# Tuning a nanobody against an Actinomycetes endoribonuclease

The starting design was a nanobody (VHH) that sat against a mostly helical patch of an endoribonuclease from Actinomycetes, using framework residues as well as its CDR loops. All structures and binding changes here were computed, not measured.

Target sequence: MTNLAPASPAEARHPYSPVRSTEAGLVYISGQLGIVDGKVVDGGIVHETRQALANVRSKLASAGLELRHLVKITVYLASMDDRNAMDAIYQETLPEPLPARTCIAVAELPYKARVEFDAIAARD

Starting nanobody: DVQLVESGGGVVQPGGSLRLSCVASGYTSDIYVTGWYRQAPGKEREKVAHIWDDDEAMYADSAKGRFTISRDESKNTVYLQMNSLRPEDTAAYYCRAITSRNGKPYWGQGTLVTVSS

Computed backbone of the complex, before any changes:
């Protein structure tokens, strides 16, 4: 039965790599949404931010890294009205020193999500 | 609105223990995460530990292995058990809560912890 089922998320056919490493030790992580099993979590921006950062953490872990290795994050919001609520959860989650950051609002995100994180990490 | 009141601070010798309490009142059902911060004289405020409404806990490196955060939902209280205290743990300790609906942060007034011989 498993050979006819959809692959795990890591084995799903995507037109992108979830994680790419360079020889120089930079690690690029595809944009992460607050998604579990293909669906945006309930609870709005606060819950979506927590889940999206958990998904960043999971992708980092697949490369042997932790949140402390992040050097740059780009935050995409569906509305800048959500920035303060996003920041409250972001600041609880991320360790010092904080990565460099860009935060902008966009016309729309996949799945009608409220937030997406694009992240770059560096190995020790 | 949510109101937070800390207690349990005091003076203790190095190696000692204290248990801080943060009691929430008001619209407490909306609290999503509660945490402890501390600020020593002349230093920036820093995170110590926090606990989500599903009991997932996270700790700063300085707290790992010595401090335990926990919550008692029936009492609207979050605890910080601090063991093996050191002089560098001397600080004002503040409780912070963030609500799930709008991400609004609330702070308590703080409780003083002094670790001295």
């Amino acid at each position: 039965m498993t050979n006819l089922a959809p692959a795990s998320p890591a084995e799903a056919r995507h037109p992108y790599s979830p994680v790419r490493s360079t020889e120089a030790g930079l690690v690029y992580i595809s944009g992460q949404l607050g998604i579990v099993d293909g669906k945006v979590v309930d609870g709005g921006i606060v819950h979506e931010t927590r889940q999206a950062l958990a998904n960043v953490r999971s992708k980092l872990a697949s490369a042997g890294l932790e949140l402390r290795h992040l050097v740059k994050i780009t935050v995409y919001l569906a509305s800048m009205d959500d920035r303060n609520a996003m920041d409250a959860i972001y600041q609880e989650t991320l360790p010092e020193p904080l990565p460099a950051r860009t935060c902008i609002a966009v016309a729309e995100l996949p799945y009608k999500a409220r937030v997406e994180f694009d992240a770059i990490a560096a190995r020790d | 609105d949510v109101q937070l009141v800390e207690s349990g601070g005091g003076v203790v010798q190095p190696g000692g223990s204290l248990r801080l309490s943060c009691v929430a009142s008001g619209y407490t059902s909306d609290i999503y995460v509660t945490g402890w911060y501390r600020q020593a004289p002349g230093k920036e405020r820093e995170k110590v530990a926090h606990i989500w409404d599903d009991d997932e806990a996270m700790y700063a490196d300085s707290a790992k292995g010595r401090f335990t955060i926990s919550r008692d939902e029936s009492k609207n209280t979050v605890y910080l058990q601090m063991n093996s205290l050191r002089p560098e743990d001397t600080a004002a300790y503040y409780c912070r809560a963030i609500t799930s609906r709008n991400g609004k942060p609330y702070w308590g007034q703080g409780t003083l912890v002094t670790v001295s011989s």

Numbering is sequential along each chain and follows no antibody scheme. The target's Glu92 formed hydrogen bonds with binder Tyr37 and His50 and a salt bridge with binder Arg96. Binder Ile98 lay against that glutamate and target Ala88, while binder Lys47 hydrogen-bonded to the target backbone at Gln91, Glu92 and Leu94.

The target's Arg50 formed salt bridges with binder Asp54 and Glu56. Binder Tyr32 and Trp52 packed against that arginine and target Ile89, and the tyrosine also hydrogen-bonded to the arginine and covered target Val46 and His47.

## Trial 1: p.Thr34Ile and p.Asn102Phe

Binder Thr34 in CDR1 had no stable target contact, and Asn102 in CDR3 only grazed target Val46 and Ala85. The pair came out ahead in the prediction and was carried forward.

Neither new side chain added a contact, but binder Trp52 now packed against target Glu92, and binder Asp53 formed a salt bridge with target Arg50. The benefit may have been indirect, through how the loops settled.

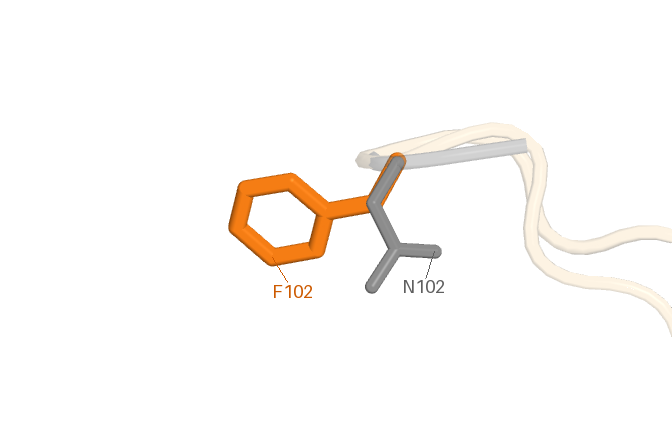
Close-up of p.Asn102Phe, with the old side chain gray and the new one orange; target residues, blue where shown, are too distant to appear here. These views use one predicted model apiece and draw its polar contacts as dashes; only those that persist from model to model count as bonds in the text.

## Trial 2: p.Glu56Asp and p.Ser100Asp

Binder Glu56 in CDR2 paired with target Arg50, while Ser100 in CDR3 brushed target Gly43, Val46 and His47. Predicted affinity was lower than for the best design so far.

Both aspartates kept their predecessors' contacts, but binder Asp53 lost its bridge to target Arg50. Shortening residue 56 may have rearranged the acids around that arginine, though neither substitution was tested alone.

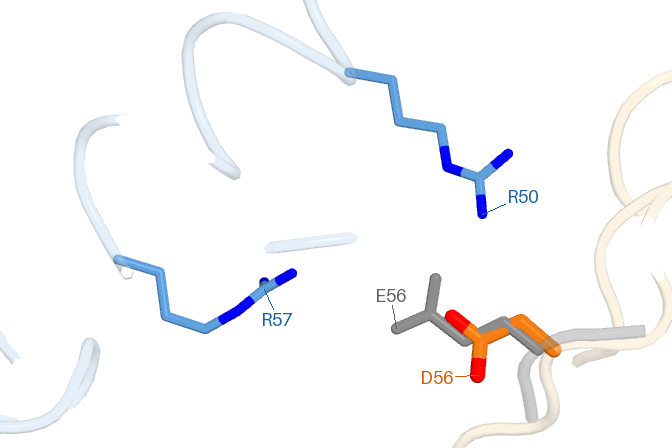
Close-up of p.Glu56Asp with target Arg50 and Arg57.

## Trial 3: p.Val33Leu and p.Phe102Tyr

In CDR1, binder Val33 lightly touched target Glu92, and in CDR3, Phe102 skimmed target Val46 and Ala85. The modelled interaction got weaker.

Binder Leu33 packed against target Glu92, and Tyr102 stayed peripheral. However, binder Trp52 lost its packing on the glutamate and Asp53 its salt bridge, so the longer leucine may have gained its contact at a neighbour's expense.

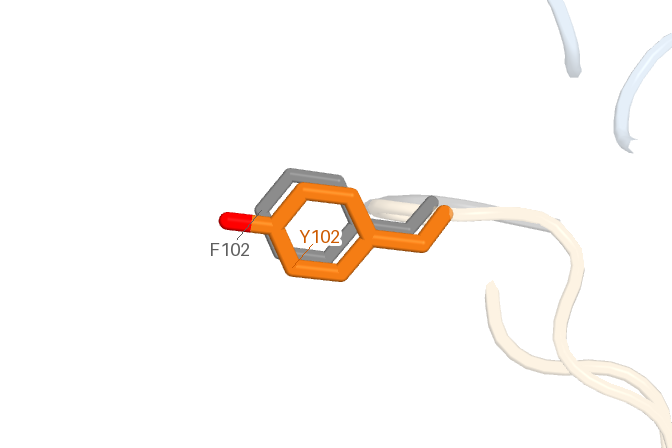
Close-up of p.Phe102Tyr, with no target residue near enough to draw.

## Trial 4: p.Tyr32Asp, p.Glu56Trp and p.Gly103Tyr

Binder Tyr32 covered target Val46, His47, Arg50 and Ile89, and binder Glu56 bridged to that arginine. Gly103 in CDR3 grazed target Val46, Ala85 and Ala88. This combination was predicted to weaken binding greatly.

No reliable binding pose emerged. Plausibly, aspartate could not replace a broad aromatic surface, while tryptophan removed a charge partner for the arginine.

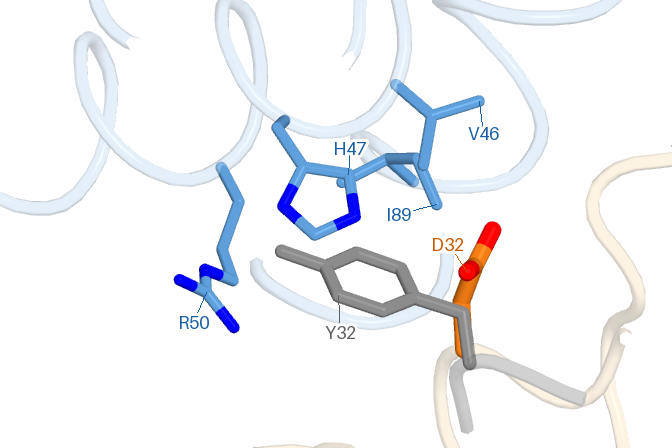
The p.Tyr32Asp site with target Val46, His47, Arg50 and Ile89.

## Trial 5: p.His50Lys and p.Met58Gln

Binder His50 in CDR2 packed against target Glu92 and hydrogen-bonded to its side chain and backbone. Met58, in the same loop, brushed target Arg57 and Thr93. The variant fell far behind in the prediction.

It could not be placed confidently on the target. Lysine offers a complementary charge for glutamate, but its long, flexible chain may have failed to reproduce histidine's hydrogen-bond geometry.

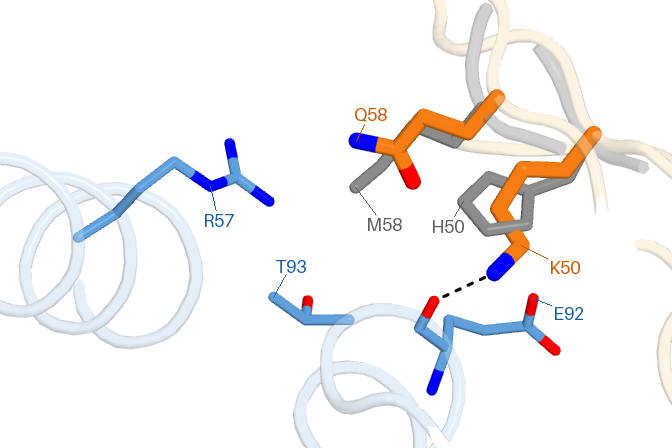
Close-up of p.His50Lys and p.Met58Gln with target Arg57, Glu92 and Thr93.

## Trial 6: p.Tyr32Ile, p.Asp53His and p.Ile98Leu

Binder Tyr32 lay across the target patch around Val46 and Ile89, Asp53 in CDR2 paired with target Arg50, and Ile98 in CDR3 rested on target Ala88 and Glu92. Predicted affinity was much lower.

The pose was too uncertain to read contacts from. Losing the ring, removing the acid or changing the branching at residue 98 could each have contributed.

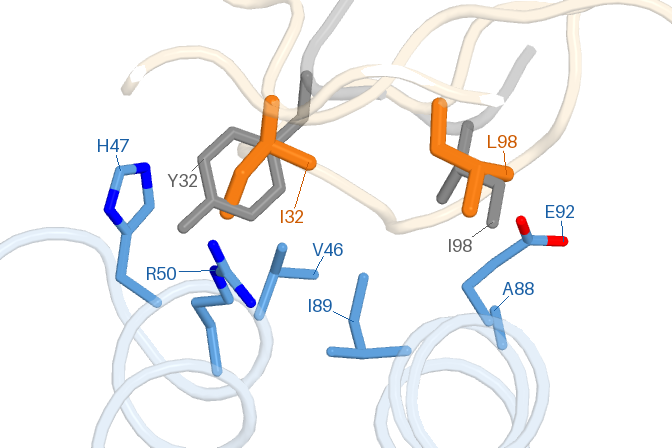
The p.Tyr32Ile and p.Ile98Leu sites with target Val46, His47, Arg50, Ala88, Ile89 and Glu92.

## Trial 7: p.Val33Ile, p.Ser100Asp and p.Phe102Asn

These binder residues made only glancing contacts: Val33 with target Glu92, Ser100 around target His47, and Phe102 with target Val46 and Ala85. Together the substitutions were predicted to weaken binding.

Binder Ile33 packed against target Glu92, and binder Asp100 hydrogen-bonded to target His47. As with leucine at 33, binder Trp52 lost its packing on the glutamate, which suggests crowding, although giving up Phe102 may also have mattered.

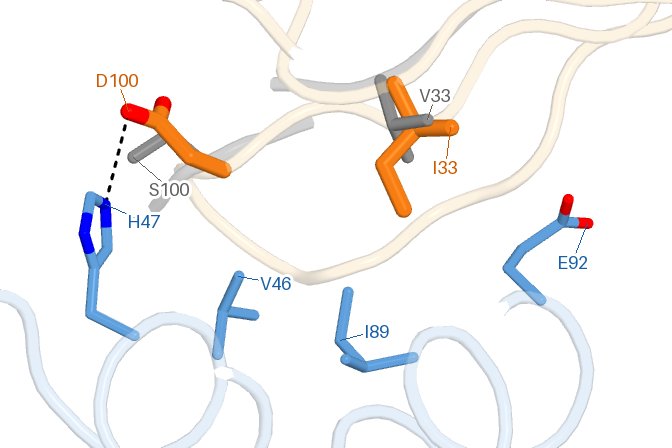
Close-up of p.Ser100Asp and p.Val33Ile with target Val46, His47, Ile89 and Glu92.

## Trial 8: p.Phe102Ile and p.Gly103Leu

Binder Phe102 and Gly103 both skimmed target Val46 and Ala85, and the glycine also approached target Ala88. The modelled interaction became far weaker.

There was no dependable pose. Glycine permits backbone angles that other residues resist, so leucine may have distorted CDR3 or simply needed too much room.

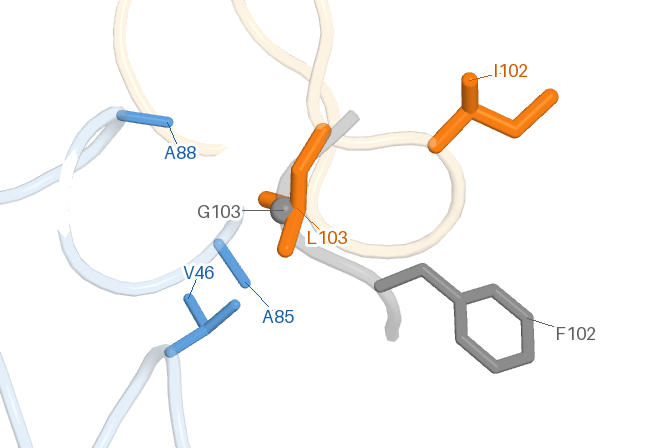
The p.Gly103Leu and p.Phe102Ile sites with target Val46, Ala85 and Ala88.

## Trial 9: p.Trp52Leu, p.Asp53Glu and p.Asp54Trp

In CDR2, binder Trp52 packed against target Arg50, Ile89 and Glu92, while binder Asp53 and Asp54 bridged to the arginine. The prediction put this variant far behind.

Its placement was unresolved. Shrinking the aromatic residue and replacing an acid with a bulky ring probably cost both packing and charge pairing around target Arg50.

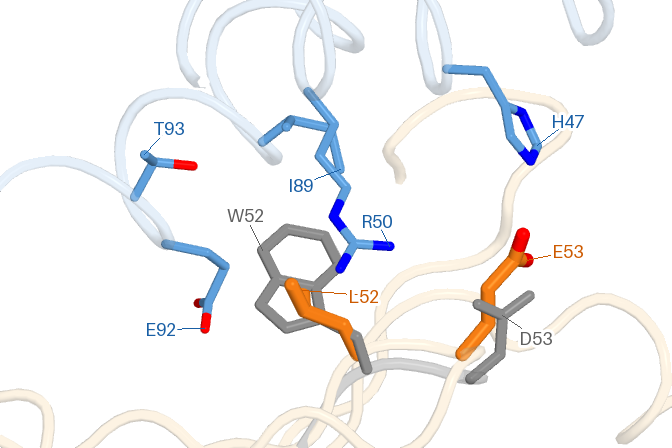
The p.Trp52Leu and p.Asp53Glu sites, overlaid on the earlier design's pose, with target His47, Arg50, Ile89, Glu92 and Thr93.

## Trial 10: p.Tyr32Leu, p.Glu56Asp and p.Phe102Asn

Binder Tyr32 covered target Val46, His47, Arg50 and Ile89, binder Glu56 paired with the arginine, and binder Phe102 grazed target Val46 and Ala85. Predicted affinity dropped sharply.

Binder Leu32 only brushed the tyrosine's partners, Asp56 switched to target Arg57, and Asn102 stayed marginal. Binder Val33 gained packing on target Glu92, but binder Lys47 lost its hydrogen bond to that residue's backbone. The looser contact at 32 suggests that a hydrophobic side chain without the flat ring was not enough.

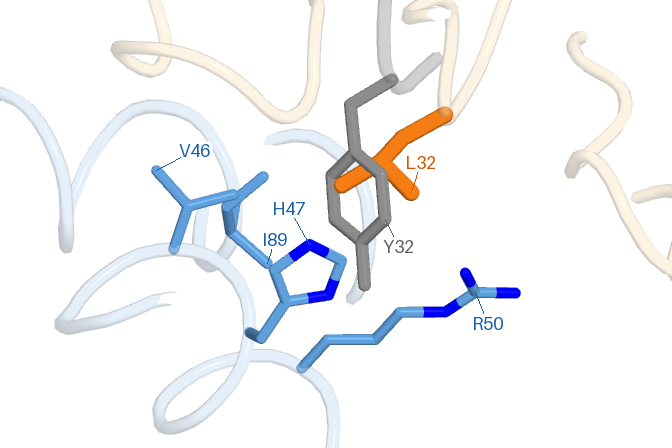
Close-up of p.Tyr32Leu with target Val46, His47, Arg50 and Ile89.

## Trial 11: p.Trp52Asp, p.Glu56Gln and p.Thr99Tyr

Binder Trp52 spanned target Arg50, Ile89 and Glu92, binder Glu56 bridged to the arginine, and Thr99 in CDR3 just reached target Val46. Binding was predicted to be much weaker.

The model found no convincing pose. An added acid at 52 presumably could not make up for the missing indole and the neutralised residue 56, and the tyrosine's effect remained unknown.

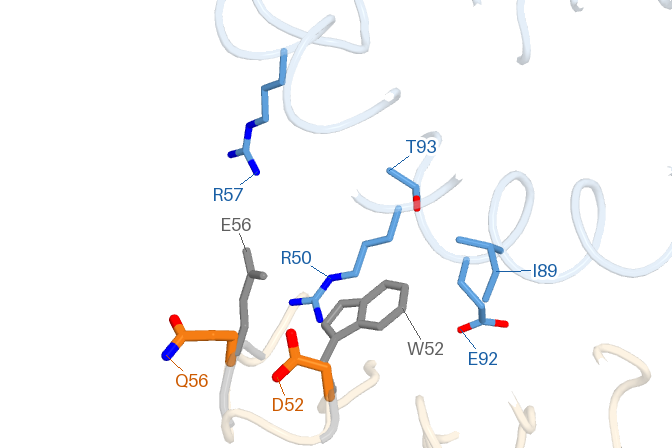
The p.Trp52Asp and p.Glu56Gln sites, overlaid on the earlier design's pose, with target Arg50, Arg57, Ile89, Glu92 and Thr93.

## Trial 12: p.Asp53Glu, p.Asp54Glu and p.Phe102Tyr

Binder Asp53 and Asp54 both paired with target Arg50, and binder Phe102 lightly touched target Val46 and Ala85. This set came out far behind in the prediction.

Binder Glu54 kept its bridge and Tyr102 its light contacts, but Glu53 left the arginine and only grazed target His47. Side-chain length may therefore matter even when charge is preserved, although these contacts hardly explain so large a loss.

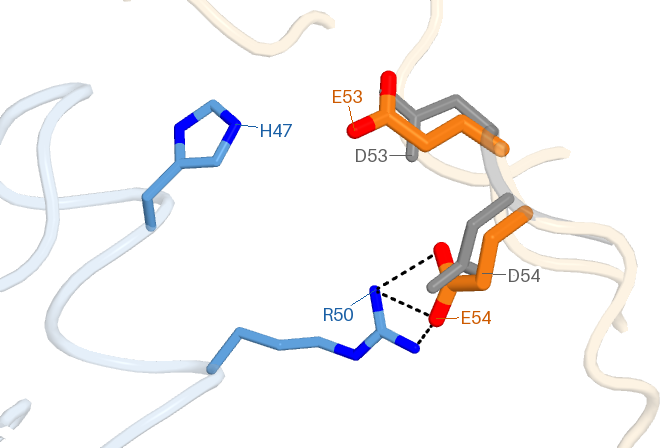
Close-up of p.Asp54Glu and p.Asp53Glu with target His47 and Arg50.

## Trial 13: p.His50Asn, p.Arg96His and p.Ser100Asp

Binder His50 packed against and hydrogen-bonded to target Glu92, and Arg96 in CDR3 formed a salt bridge with it. Binder Ser100 brushed target Gly43, Val46 and His47. The modelled interaction got much stronger, and this became the best design so far, with all three substitutions carried forward.

Binder Asn50 kept the side-chain and backbone hydrogen bonds to target Glu92, binder His96 hydrogen-bonded to it, and binder Asp100 packed against target His47. Binder Val33 gained packing on the glutamate and Met58 on target Thr93, though binder Asp53 lost its bridge. Smaller partners around the glutamate may have let the surfaces fit more closely, but no single substitution can be credited.

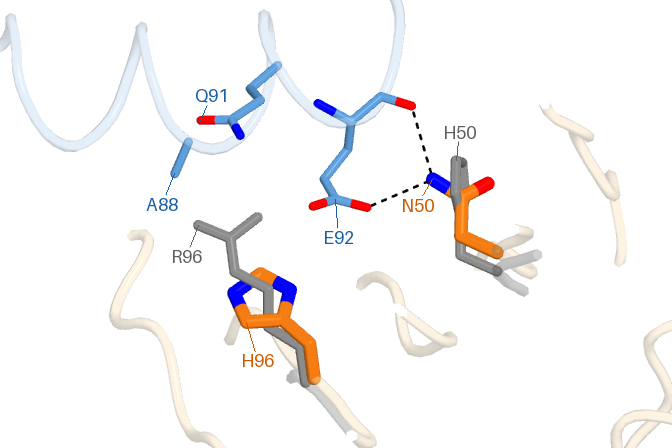
Close-up of p.His50Asn and p.Arg96His with target Ala88, Gln91 and Glu92.

## Trial 14: p.Thr99Ala and p.Gly103Tyr

Binder Thr99 grazed target Val46, and binder Gly103 grazed target Val46, Ala85 and Ala88. Against the best design so far, predicted affinity was far lower.

Binder Ala99 made no stable contact, Tyr103 packed against target Val46 and Ala85, and binder Asp53 regained its bridge. Meanwhile, binder Tyr32 lost its packing on target His47, Arg50 and Ile89. The new ring may have displaced the existing one from a more valuable position.

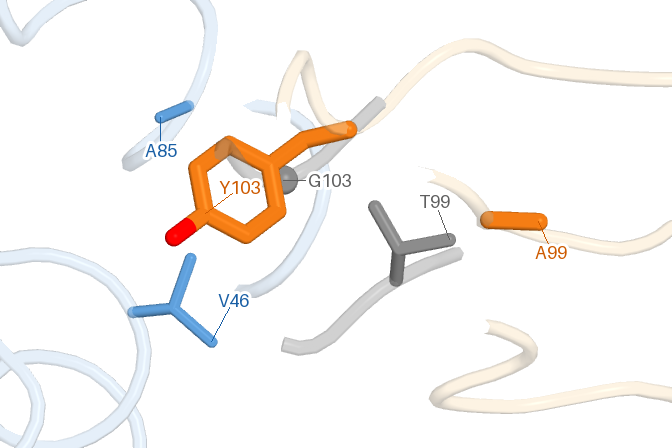
The p.Gly103Tyr and p.Thr99Ala sites with target Val46 and Ala85.

## Trial 15: p.Tyr32Leu, p.Glu56Asp and p.Met58Glu

Binder Tyr32 covered its patch around target Val46 and Ile89, binder Glu56 now bridged target Arg50 and Arg57, and binder Met58 rested on target Thr93. These substitutions were predicted to weaken binding severely.

No trustworthy pose was obtained. Likely costs included the lost ring, a shorter reach between the arginines, and a charge where methionine had packed.

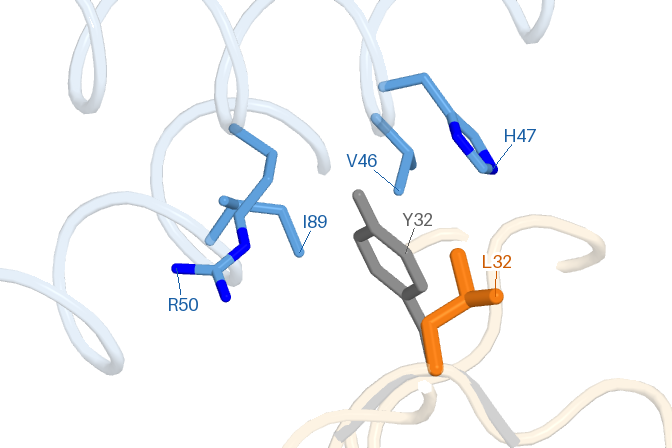
The p.Tyr32Leu site, overlaid on the earlier design's pose, with target Val46, His47, Arg50 and Ile89.

## Trial 16: p.Val33Pro, p.Phe102Asn and p.Gly103Ser

Binder Val33 packed against target Glu92, while binder Phe102 and Gly103 skimmed the target around Val46 and Ala85. The variant finished far behind in the prediction.

Its binding geometry was uncertain. Introducing proline and removing glycine both restrict the backbone, so altered loop shapes are a reasonable guess.

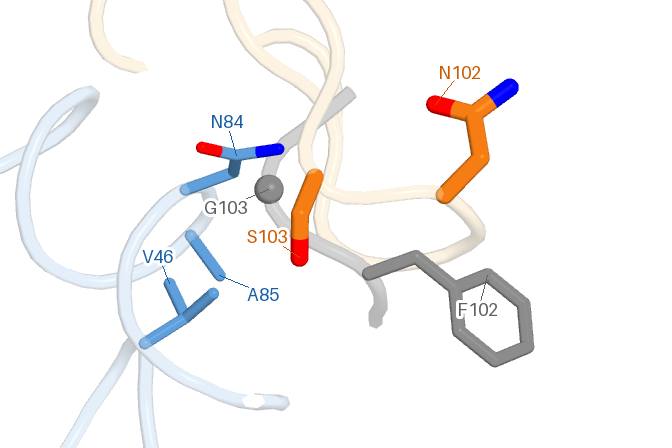
The p.Gly103Ser and p.Phe102Asn sites, overlaid on the earlier design's pose, with target Val46, Asn84 and Ala85.

## Trial 17: p.Tyr32Ser, p.Ile98Phe and p.Asp100Leu

Binder Tyr32 lay on target Val46, His47, Arg50 and Ile89, binder Ile98 on target Ala88 and Glu92, and binder Asp100 on target His47. The modelled interaction weakened greatly.

Contacts could not be assigned with confidence. Serine probably left the tyrosine's patch uncovered, and phenylalanine may have been too bulky beside the glutamate.

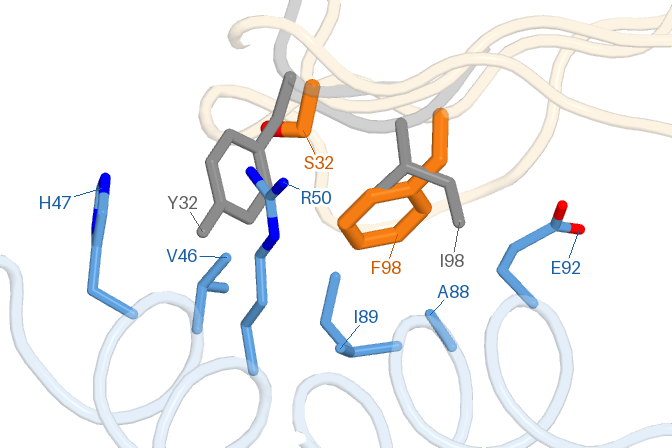
Close-up of p.Ile98Phe and p.Tyr32Ser with target Val46, His47, Arg50, Ala88, Ile89 and Glu92.

## Trial 18: p.Ile34Thr, p.Asn50His and p.Glu56Asp

Binder Ile34 had no stable target contact, Asn50 hydrogen-bonded to target Glu92, and binder Glu56 bridged target Arg50 and Arg57. Predicted affinity was much lower.

Binder Thr34 stayed out of contact, His50 kept the hydrogen bonds and added packing, and Asp56 reached only target Arg50. Binder Tyr32 gained a hydrogen bond to that arginine, while binder Trp52 lost its packing on target Glu92. The shorter acid and larger histidine may have spoiled the fit, and an indirect effect from residue 34 was also possible.

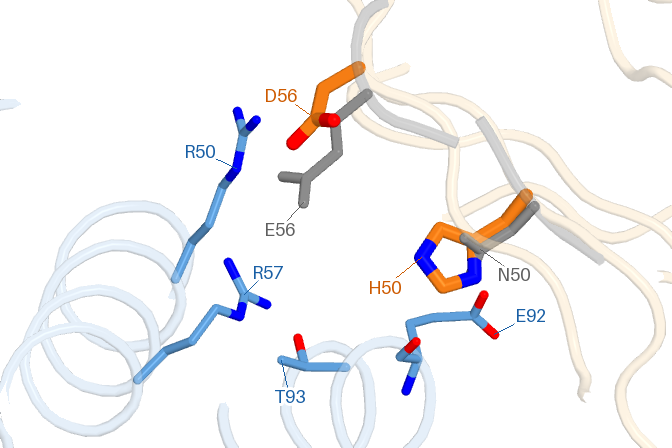
Close-up of p.Asn50His and p.Glu56Asp with target Arg50, Arg57, Glu92 and Thr93.

## The final design

The best design overall came from trial 13 and was far ahead of the start in the prediction. It carried p.Thr34Ile, p.His50Asn, p.Arg96His, p.Ser100Asp and p.Asn102Phe, and its interface was modelled with confidence.

Final nanobody: DVQLVESGGGVVQPGGSLRLSCVASGYTSDIYVIGWYRQAPGKEREKVANIWDDDEAMYADSAKGRFTISRDESKNTVYLQMNSLRPEDTAAYYCHAITDRFGKPYWGQGTLVTVSS

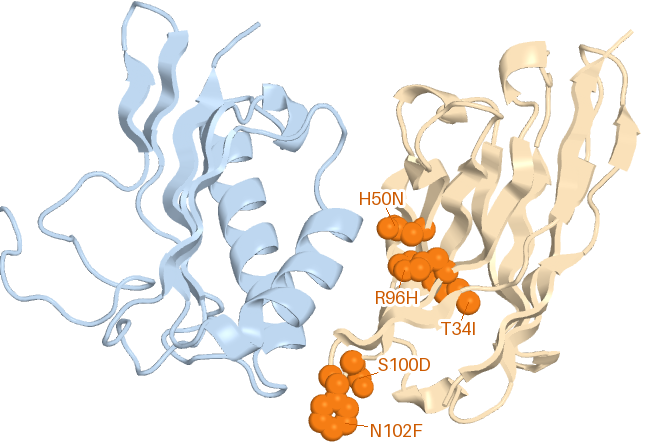
The whole final complex, with the target pale blue, the binder pale orange and side chains that differ from the start as orange spheres.

## What this target wants from a binder

Because substitutions always came in groups, preferences at single positions are inferences. Around target Glu92, the predictions favored compact hydrogen-bonding partners, binder Asn50 and His96, supported by framework Tyr37 and Lys47 and by packing from binder Val33 and Ile98. A salt bridge to the glutamate was dispensable.

Around target Arg50 and Ile89, they favored the aromatic rings of binder Tyr32 and Trp52, together with acids of suitable length: binder Asp54, and a Glu56 long enough to reach target Arg57 too. Binder Met58 and Asp100 added packing on target Thr93 and His47 respectively, while any benefit from binder Ile34 and Phe102 appeared indirect.

The predictions argued against giving up the ring at binder position 32 or 52, shortening Glu56, enlarging Val33 or replacing Gly103, since every variant that did so fell behind. A new contact was no guarantee of higher predicted affinity, especially when Tyr32 or Trp52 lost packing alongside it.